Nanobody mutants against a SnoaL-like domain-containing protein

The target is a SnoaL-like domain-containing protein from Pseudomonadota: MNDLERLSAERACEKIVKQFAIFNDLGELEKLANLFVEDGSFARPLDPENPTVGRSEILAMLEARAPRLSRHIMTNIVIDVEGPDEARGISYVSFLSTTDVEAARPVAAEAQLFVGEYHDRFVRMPEGWRLKSRKGSMTLILNS

The starting nanobody, numbered sequentially along its chain, is: EVQLVESGGGLVQAGGSLRLSCVASGITSRLEYMAWYRQPPGNERDWVATIAGSYKIYADSVKGRFTVSRDNAKNTLYLQMNSLEPEDTATYYCWDFQHNIWGQGTLVTVSS

Folding the sequences together gives this model.
Amino acid sequence: MNDLERLSAERACEKIVKQFAIFNDLGELEKLANLFVEDGSFARPLDPENPTVGRSEILAMLEARAPRLSRHIMTNIVIDVEGPDEARGISYVSFLSTTDVEAARPVAAEAQLFVGEYHDRFVRMPEGWRLKSRKGSMTLILNS
Amino acid sequence: EVQLVESGGGLVQAGGSLRLSCVASGITSRLEYMAWYRQPPGNERDWVATIAGSYKIYADSVKGRFTVSRDNAKNTLYLQMNSLEPEDTATYYCWDFQHNIWGQGTLVTVSS
């Protein structure tokens, strides 16, 4: 695998990490679910040992949530390309939110700041790179 | 709409135990992130314990004495309080992160 191919794969996977956060925050949940392969899995940071398996099941789980205005801020994104069609990632997530979704912005966030990690597996599909699995965990909670 | 109701407070002597309950009603989705807070008389509300998915997290002042747990069949959050001290005297509230709602509180008085 040459350097250009590796860099291209790293960029594509890093984009997926960022898109997951953007689509989640903006309520583009079909686009978020489509970042996964059909049999992909997502374990939320809150429940790392109990993944939701399947694209449609992930979408249904995300749609069932109560409304929130949120920002997921991704940092420390490291992608390791393991082959032409496989990669792994680690990233940190910082999360602030409010249930006051109708308020004029800027709006006060709830006092809790959550900091967690995602550990990702990526596969290259004919349509591009996709998440095979994403496993979250919570590391720190400020003002719990 | 989701509502939280605390119970189990009362007067107890130092060294004693109490178990607080917080019953959730009107649930339309699983309540996965809940916490106990307390407000000592004349003071601000302080965090006590959190249950978040499989995580249980405690304030330093209550570690080893308090245990948070949940019974999903009854939609009930518990706070088991052992080795109570007069400094634990407060109104205890449960809080649900998902809906940002509070219960009405239950008063715990620990006498020396």

All structures and outcomes here are model predictions, not experimental results.

1. Q: Would Y33F/F97N/Q98R strengthen the binder's grip compared with the starting design, our first reference?

A: No, the predicted grip is far weaker. In the reference, binder Y33 in CDR1 rests against target L46, F114 and I141. In CDR3, F97 lies against target R68 and F114, and the backbones of F97 and Q98 hydrogen-bond to R68. The mutant has no reliable pose. Losing a ring at 97 or adding positive charge near target R68 could hurt, but the swaps cannot be separated.

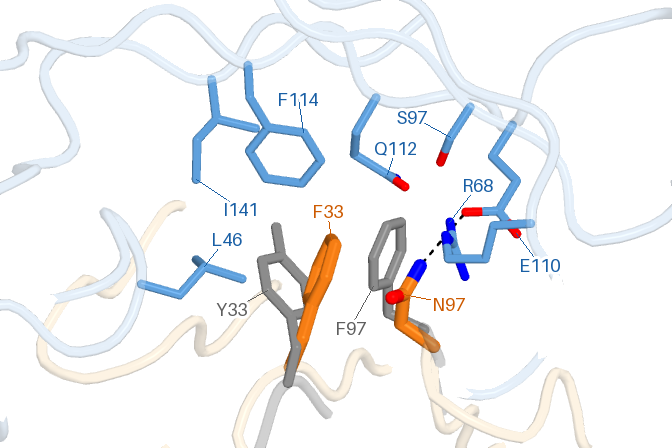
Y33F and F97N, with old side chains in gray, new ones in orange and target residues, including L46, R68 and F114, in blue. Only one of the repeated predictions is pictured each time, with dashes for its possible hydrogen bonds; the text goes by what most predictions agree on, which may be fewer bonds.

2. Q: Is there reason to worry about binding with T50S/H99W?

A: No, it is predicted to enhance binding, and becomes the reference. Binder H99 in CDR3 had no lasting contact, whereas the larger W99 reaches target A66. In CDR2, T50 only grazed target S144, and S50 makes no consistent contact. The new nonpolar packing is a plausible cause, though neither swap is isolated.

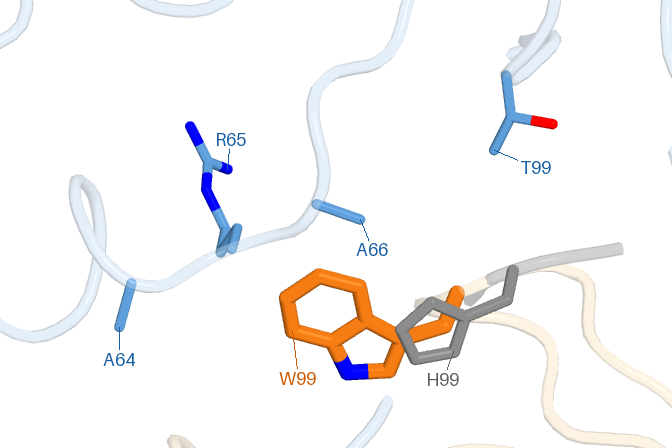
H99W with target A64, R65 and A66.

3. Q: Is T28Y/S54T/Q98D an improvement or a regression?

A: A large predicted regression, with no dependable pose. Binder T28 in CDR1 had brushed target A64, S54 in CDR2 had hydrogen-bonded to target E49, and the Q98 backbone had bonded to target R68. These contacts do not reveal which swap is responsible.

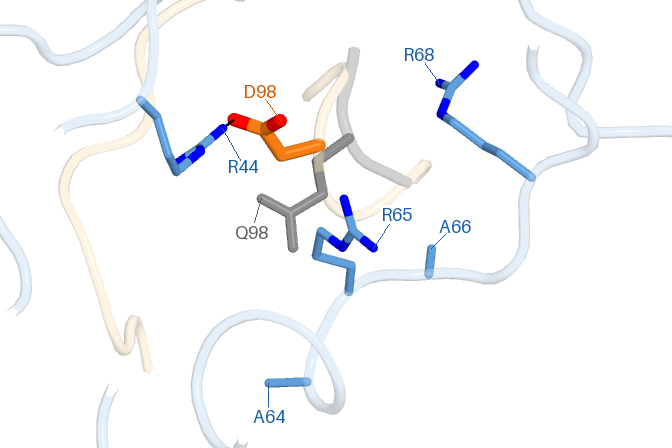
Q98D with target R65, A66 and R68.

4. Q: What is the verdict on Y55F/F97Y/N100G?

A: Neutral: predicted binding is about the same, so the reference stays. In CDR2, binder F55 keeps target M138 and gains I141, but loses P48 and the hydrogen bond to the M138 backbone. Y97 trades contact with target F95 for a bond to S97. G100, lacking a side chain, gives up CDR3's bonds to target T99 and E110. Gains and losses may cancel.

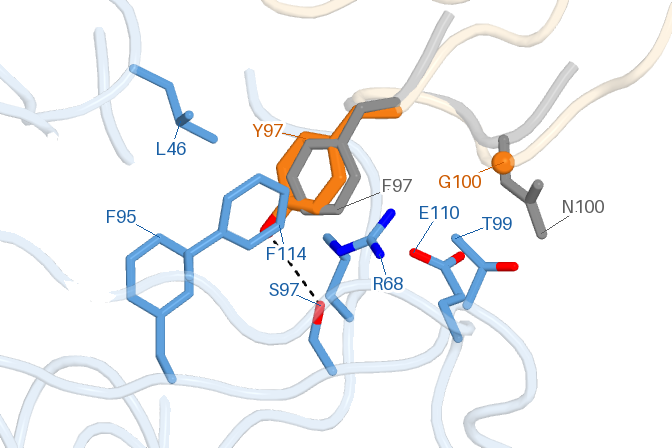
F97Y and N100G with target F95, S97, T99 and E110.

5. Q: Should F97W be a priority when choosing binders to make?

A: Yes, predicted binding rises, and this mutant becomes the reference. Binder W97 keeps phenylalanine's contacts with target L46, R68, F95 and F114 and adds a hydrogen bond to E110. Tryptophan probably suits this partly polar pocket because it combines a broad ring with an NH donor. Binder T28 and S29 also engage target A64, and Q98 bonds to the target's A66 backbone.

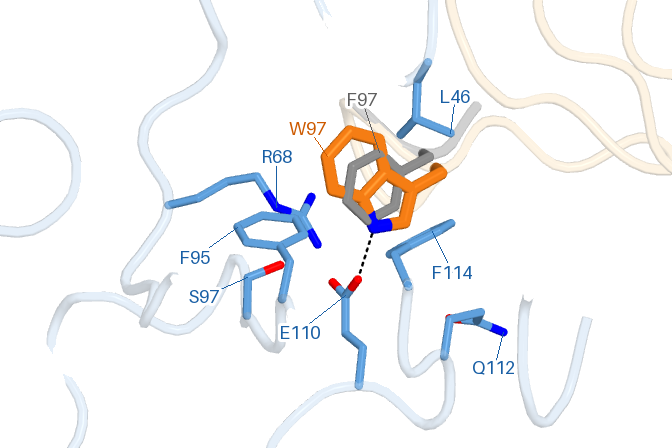
F97W with target L46, R68, F95, E110 and F114.

6. Q: Would Y33V tighten the binder's hold?

A: No, the modelled hold is much weaker. Binder V33 still meets target L46 and F114 but no longer I141, and CDR1 loses its contacts with target A64 and N50. Valine is hydrophobic, but apparently too small to cover this patch.

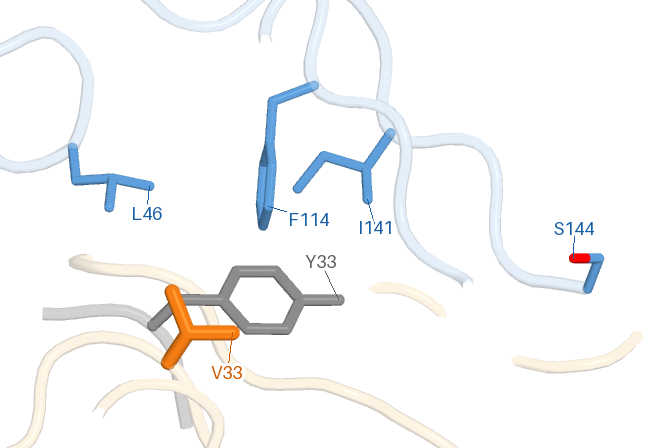
Y33V with target L46, F114 and I141.

7. Q: Is Y55F a cause for concern?

A: No, it leaves predicted binding about level, and the reference stands. Binder Y55 lay against target P48 and M138 and bonded to the M138 backbone, while F55 rests on I141 instead. The hydroxyl seems dispensable, perhaps because the ring finds other nonpolar surface.

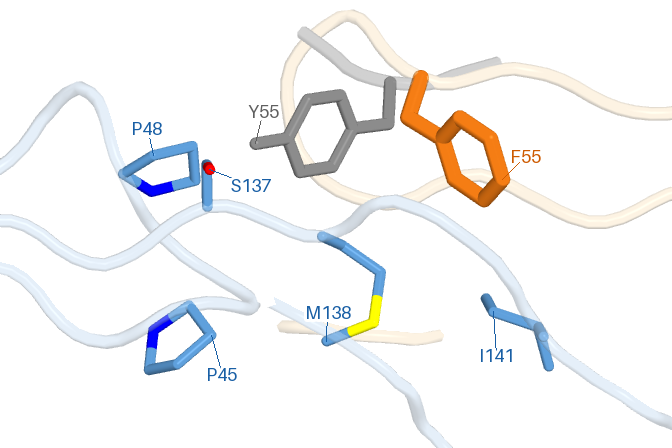
Y55F with target P48, M138 and I141.

8. Q: Does Y55F/W97Q/Q98E mark a step forward or back?

A: A step back in predicted binding. Binder Q97 keeps the hydrogen bonds to target R68 and E110 but loses the packing against L46, R68, F95 and F114. E98 preserves glutamine's contacts, while F55 has no lasting partner. Hydrogen bonds alone seem unable to replace the ring at 97.

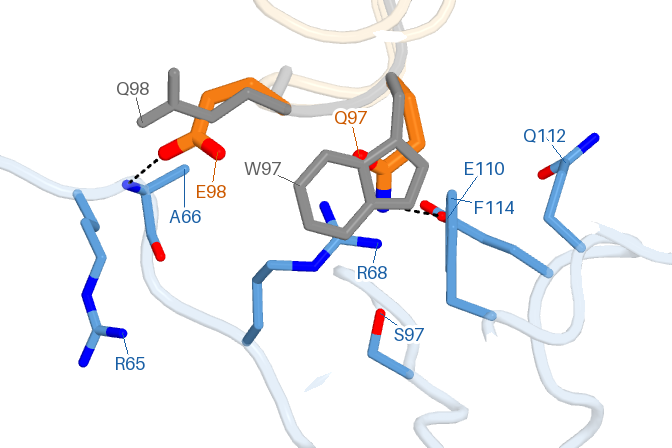
W97Q and Q98E with target A66, R68, E110 and F114.

9. Q: What is the verdict on Y55F/Q98E?

A: Neutral, with predicted binding and the reference unchanged. Binder F55 meets target M138 and I141, and E98 holds target A66 but loses the backbone bond to R68. This mutant differs from the previous one only in keeping W97, which points to W97Q as the cause of that decline.

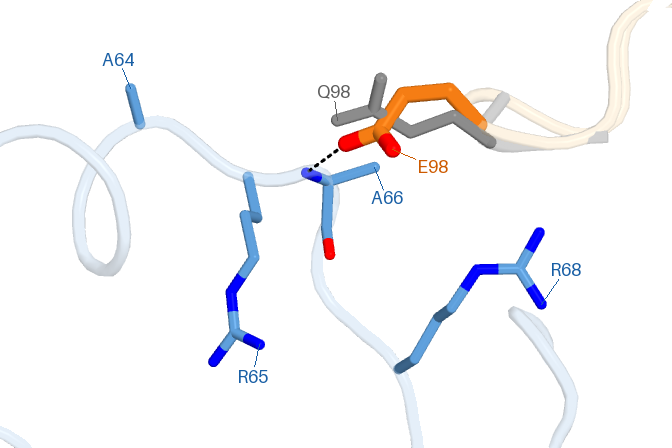
Q98E with target R65, A66 and R68.

10. Q: Does G53N deserve priority?

A: Not particularly: computed binding holds steady, so the reference stays. Binder G53 in CDR2 only skimmed target L46, whereas N53 lies against D47 and hydrogen-bonds to it, as suits an amide beside a carboxylate. Binder T28 loses its bond to target A64 and E32 its contact with target L46, possibly offsetting the gain.

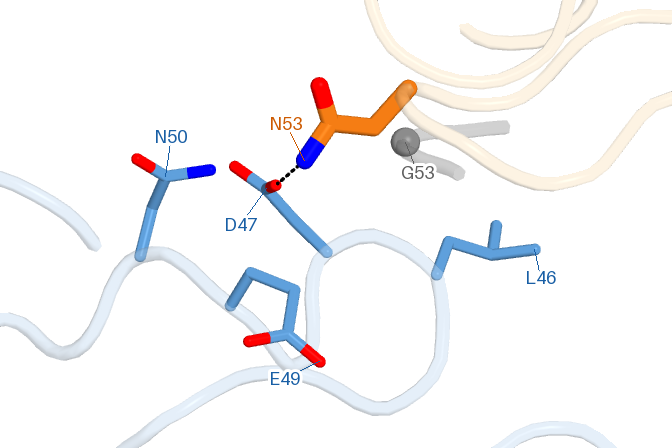
G53N with target L46, D47 and E49.

11. Q: Would S29Y/W99H strengthen the grip?

A: No, it weakens the predicted grip. Binder S29 in CDR1 sat against target A64, but Y29 finds no stable contact. H99 still touches target A66 with a smaller ring, and binder T28 and Q98 lose their bonds to the backbone of that target loop. Either swap could be loosening this edge of the interface.

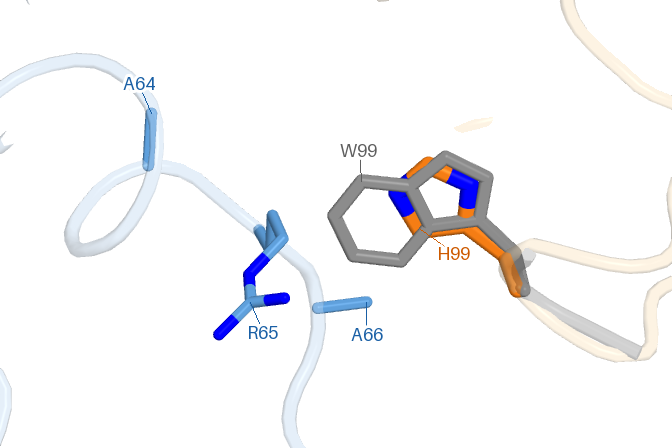
W99H with target A64, R65 and A66.

12. Q: Should we worry about W97Y/Q98Y?

A: Yes, binding is predicted to worsen sharply. Binder Y97 loses target F95 and bonds to S97 instead of E110. Y98 gives up the bond to target R68, lies against R44 and R65, and bonds to the backbones of M61 and A66. Y97 was tolerated in mutant 4, which casts suspicion on the bulky Y98, but that comparison was with phenylalanine, and losing tryptophan may also count.

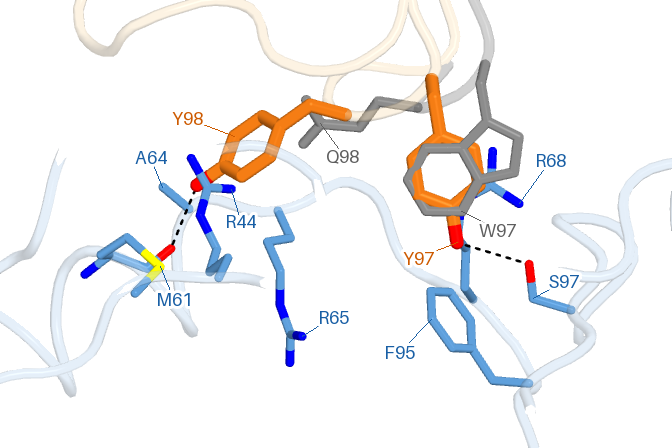
W97Y and Q98Y with target R44, M61, R65, R68 and F95.

13. Q: Is R30K an improvement or a regression?

A: Neither; it is predicted to perform on par, and is not kept. Binder K30 in CDR1 preserves arginine's salt bridge with target D47, though not its contact with N50. Either positive side chain appears to serve.

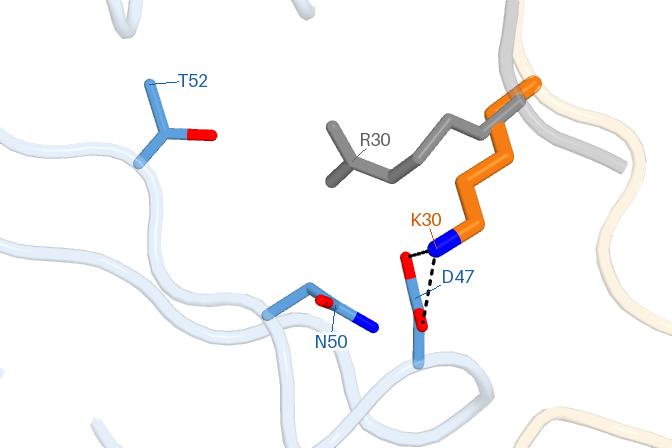
R30K with target D47 and N50.

14. Q: What is the verdict on Y33Q?

A: Strongly unfavourable, with much weaker predicted binding. Binder Y33 covered target L46, F114 and I141, and with Q33 no credible pose emerges. A flexible polar amide is presumably a poor match for that hydrophobic patch. Together with Y33V, this suggests the position needs a large ring.

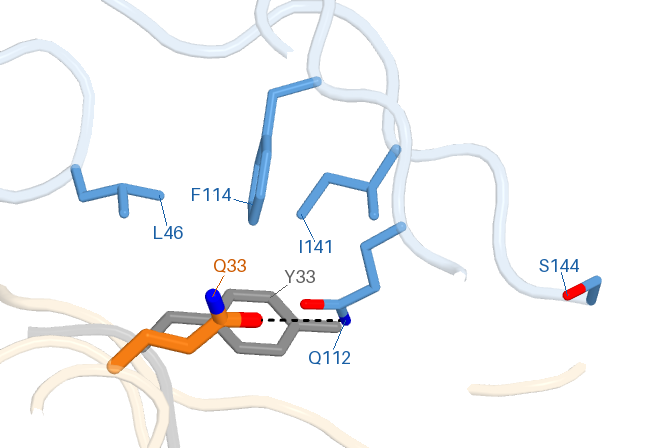
Y33Q with target L46, F114 and I141.

15. Q: Should E32I/Y55W/N100H be prioritized?

A: There is no particular reason to: expected binding is similar, and the reference stays. In CDR1, binder I32 gives up the salt bridge to target R44 but removes a negative charge beside D47, and touches L46 and D47. W55 meets target M138 and I141, while H100 stays against target T99 and bonds to E110. These positions look tolerant, though the effects could be cancelling.

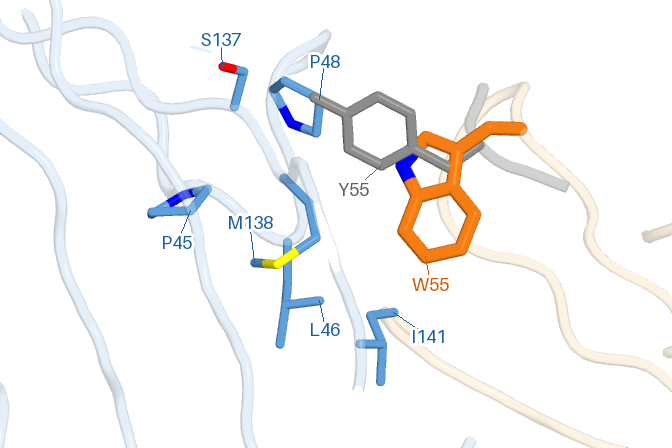
Y55W with target P48, M138 and I141.

16. Q: Would S50R/A52V/N100R give a firmer hold?

A: No, the predicted hold is far weaker, and the pose cannot be trusted. In CDR2, binder S50 had grazed target S144 and A52 had sat against target L46, while N100 in CDR3 had bonded to target T99 and E110. Every swap adds bulk, so crowding is plausible, but none is isolated.

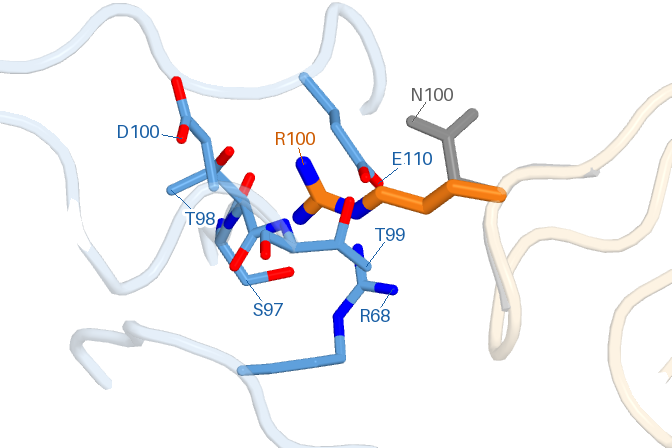
N100R laid onto the reference's pose, with target R68, T99 and E110.

17. Q: Is there reason to worry about G53N/Y55F/Q98E?

A: No, it is predicted to enhance binding, and becomes the reference. Binder N53 bonds to target D47, which G53 did not, and F55 trades target P48 and the M138 backbone bond for packing across L46, M138 and I141. E98 keeps glutamine's contacts with target A66 and R68. G53N and Y55F/Q98E were each neutral separately, so the gain seems to need the combination, perhaps because CDR2 seats better as a whole.

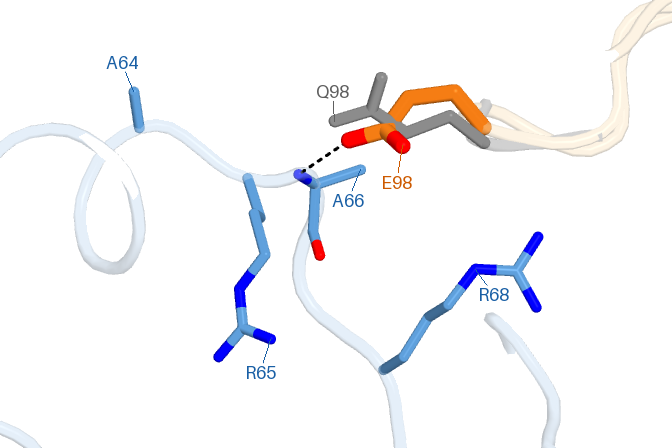
Q98E with target R65, A66 and R68.

The best design carries T50S/G53N/Y55F/F97W/Q98E/H99W, has a confidently modelled interface, and is predicted to bind far better than the start: EVQLVESGGGLVQAGGSLRLSCVASGITSRLEYMAWYRQPPGNERDWVASIANSFKIYADSVKGRFTVSRDNAKNTLYLQMNSLEPEDTATYYCWDWEWNIWGQGTLVTVSS

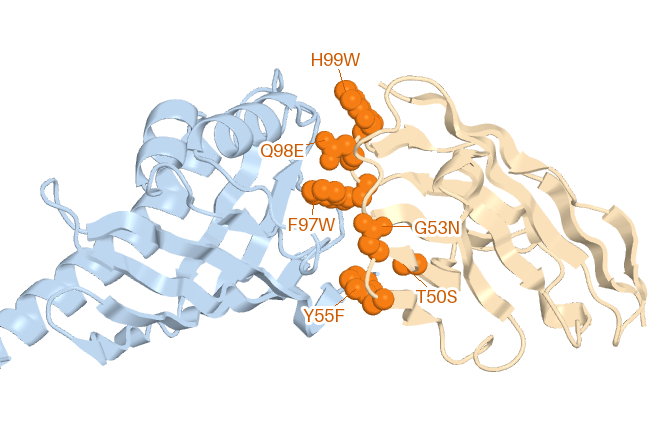
The whole final complex, with the target in pale blue, the binder in pale orange and side chains that differ from the start as orange spheres.

The predictions favor aromatic anchors at binder positions 33 and 97. Position 33 wants tyrosine over target L46, F114 and I141; phenylalanine there was never tried alone. Position 97 does best with tryptophan, against target L46, R68, F95 and F114.

Around these, the models favor an aromatic residue at binder 55 near target M138, and asparagine at 53 facing target D47 when combined with F55 and E98. Glutamine or glutamate at 98 and probably tryptophan at 99 suit the target loop around A66. Binder positions 30, 32 and 100 allow some variation.

The predictions argue against small or polar nonaromatic residues at binder 33, and against losing the ring at 97. Aspartate, arginine or tyrosine at 98, and added bulk at 28, 29, 50 or 52, also warrant caution, though each appeared only alongside other swaps.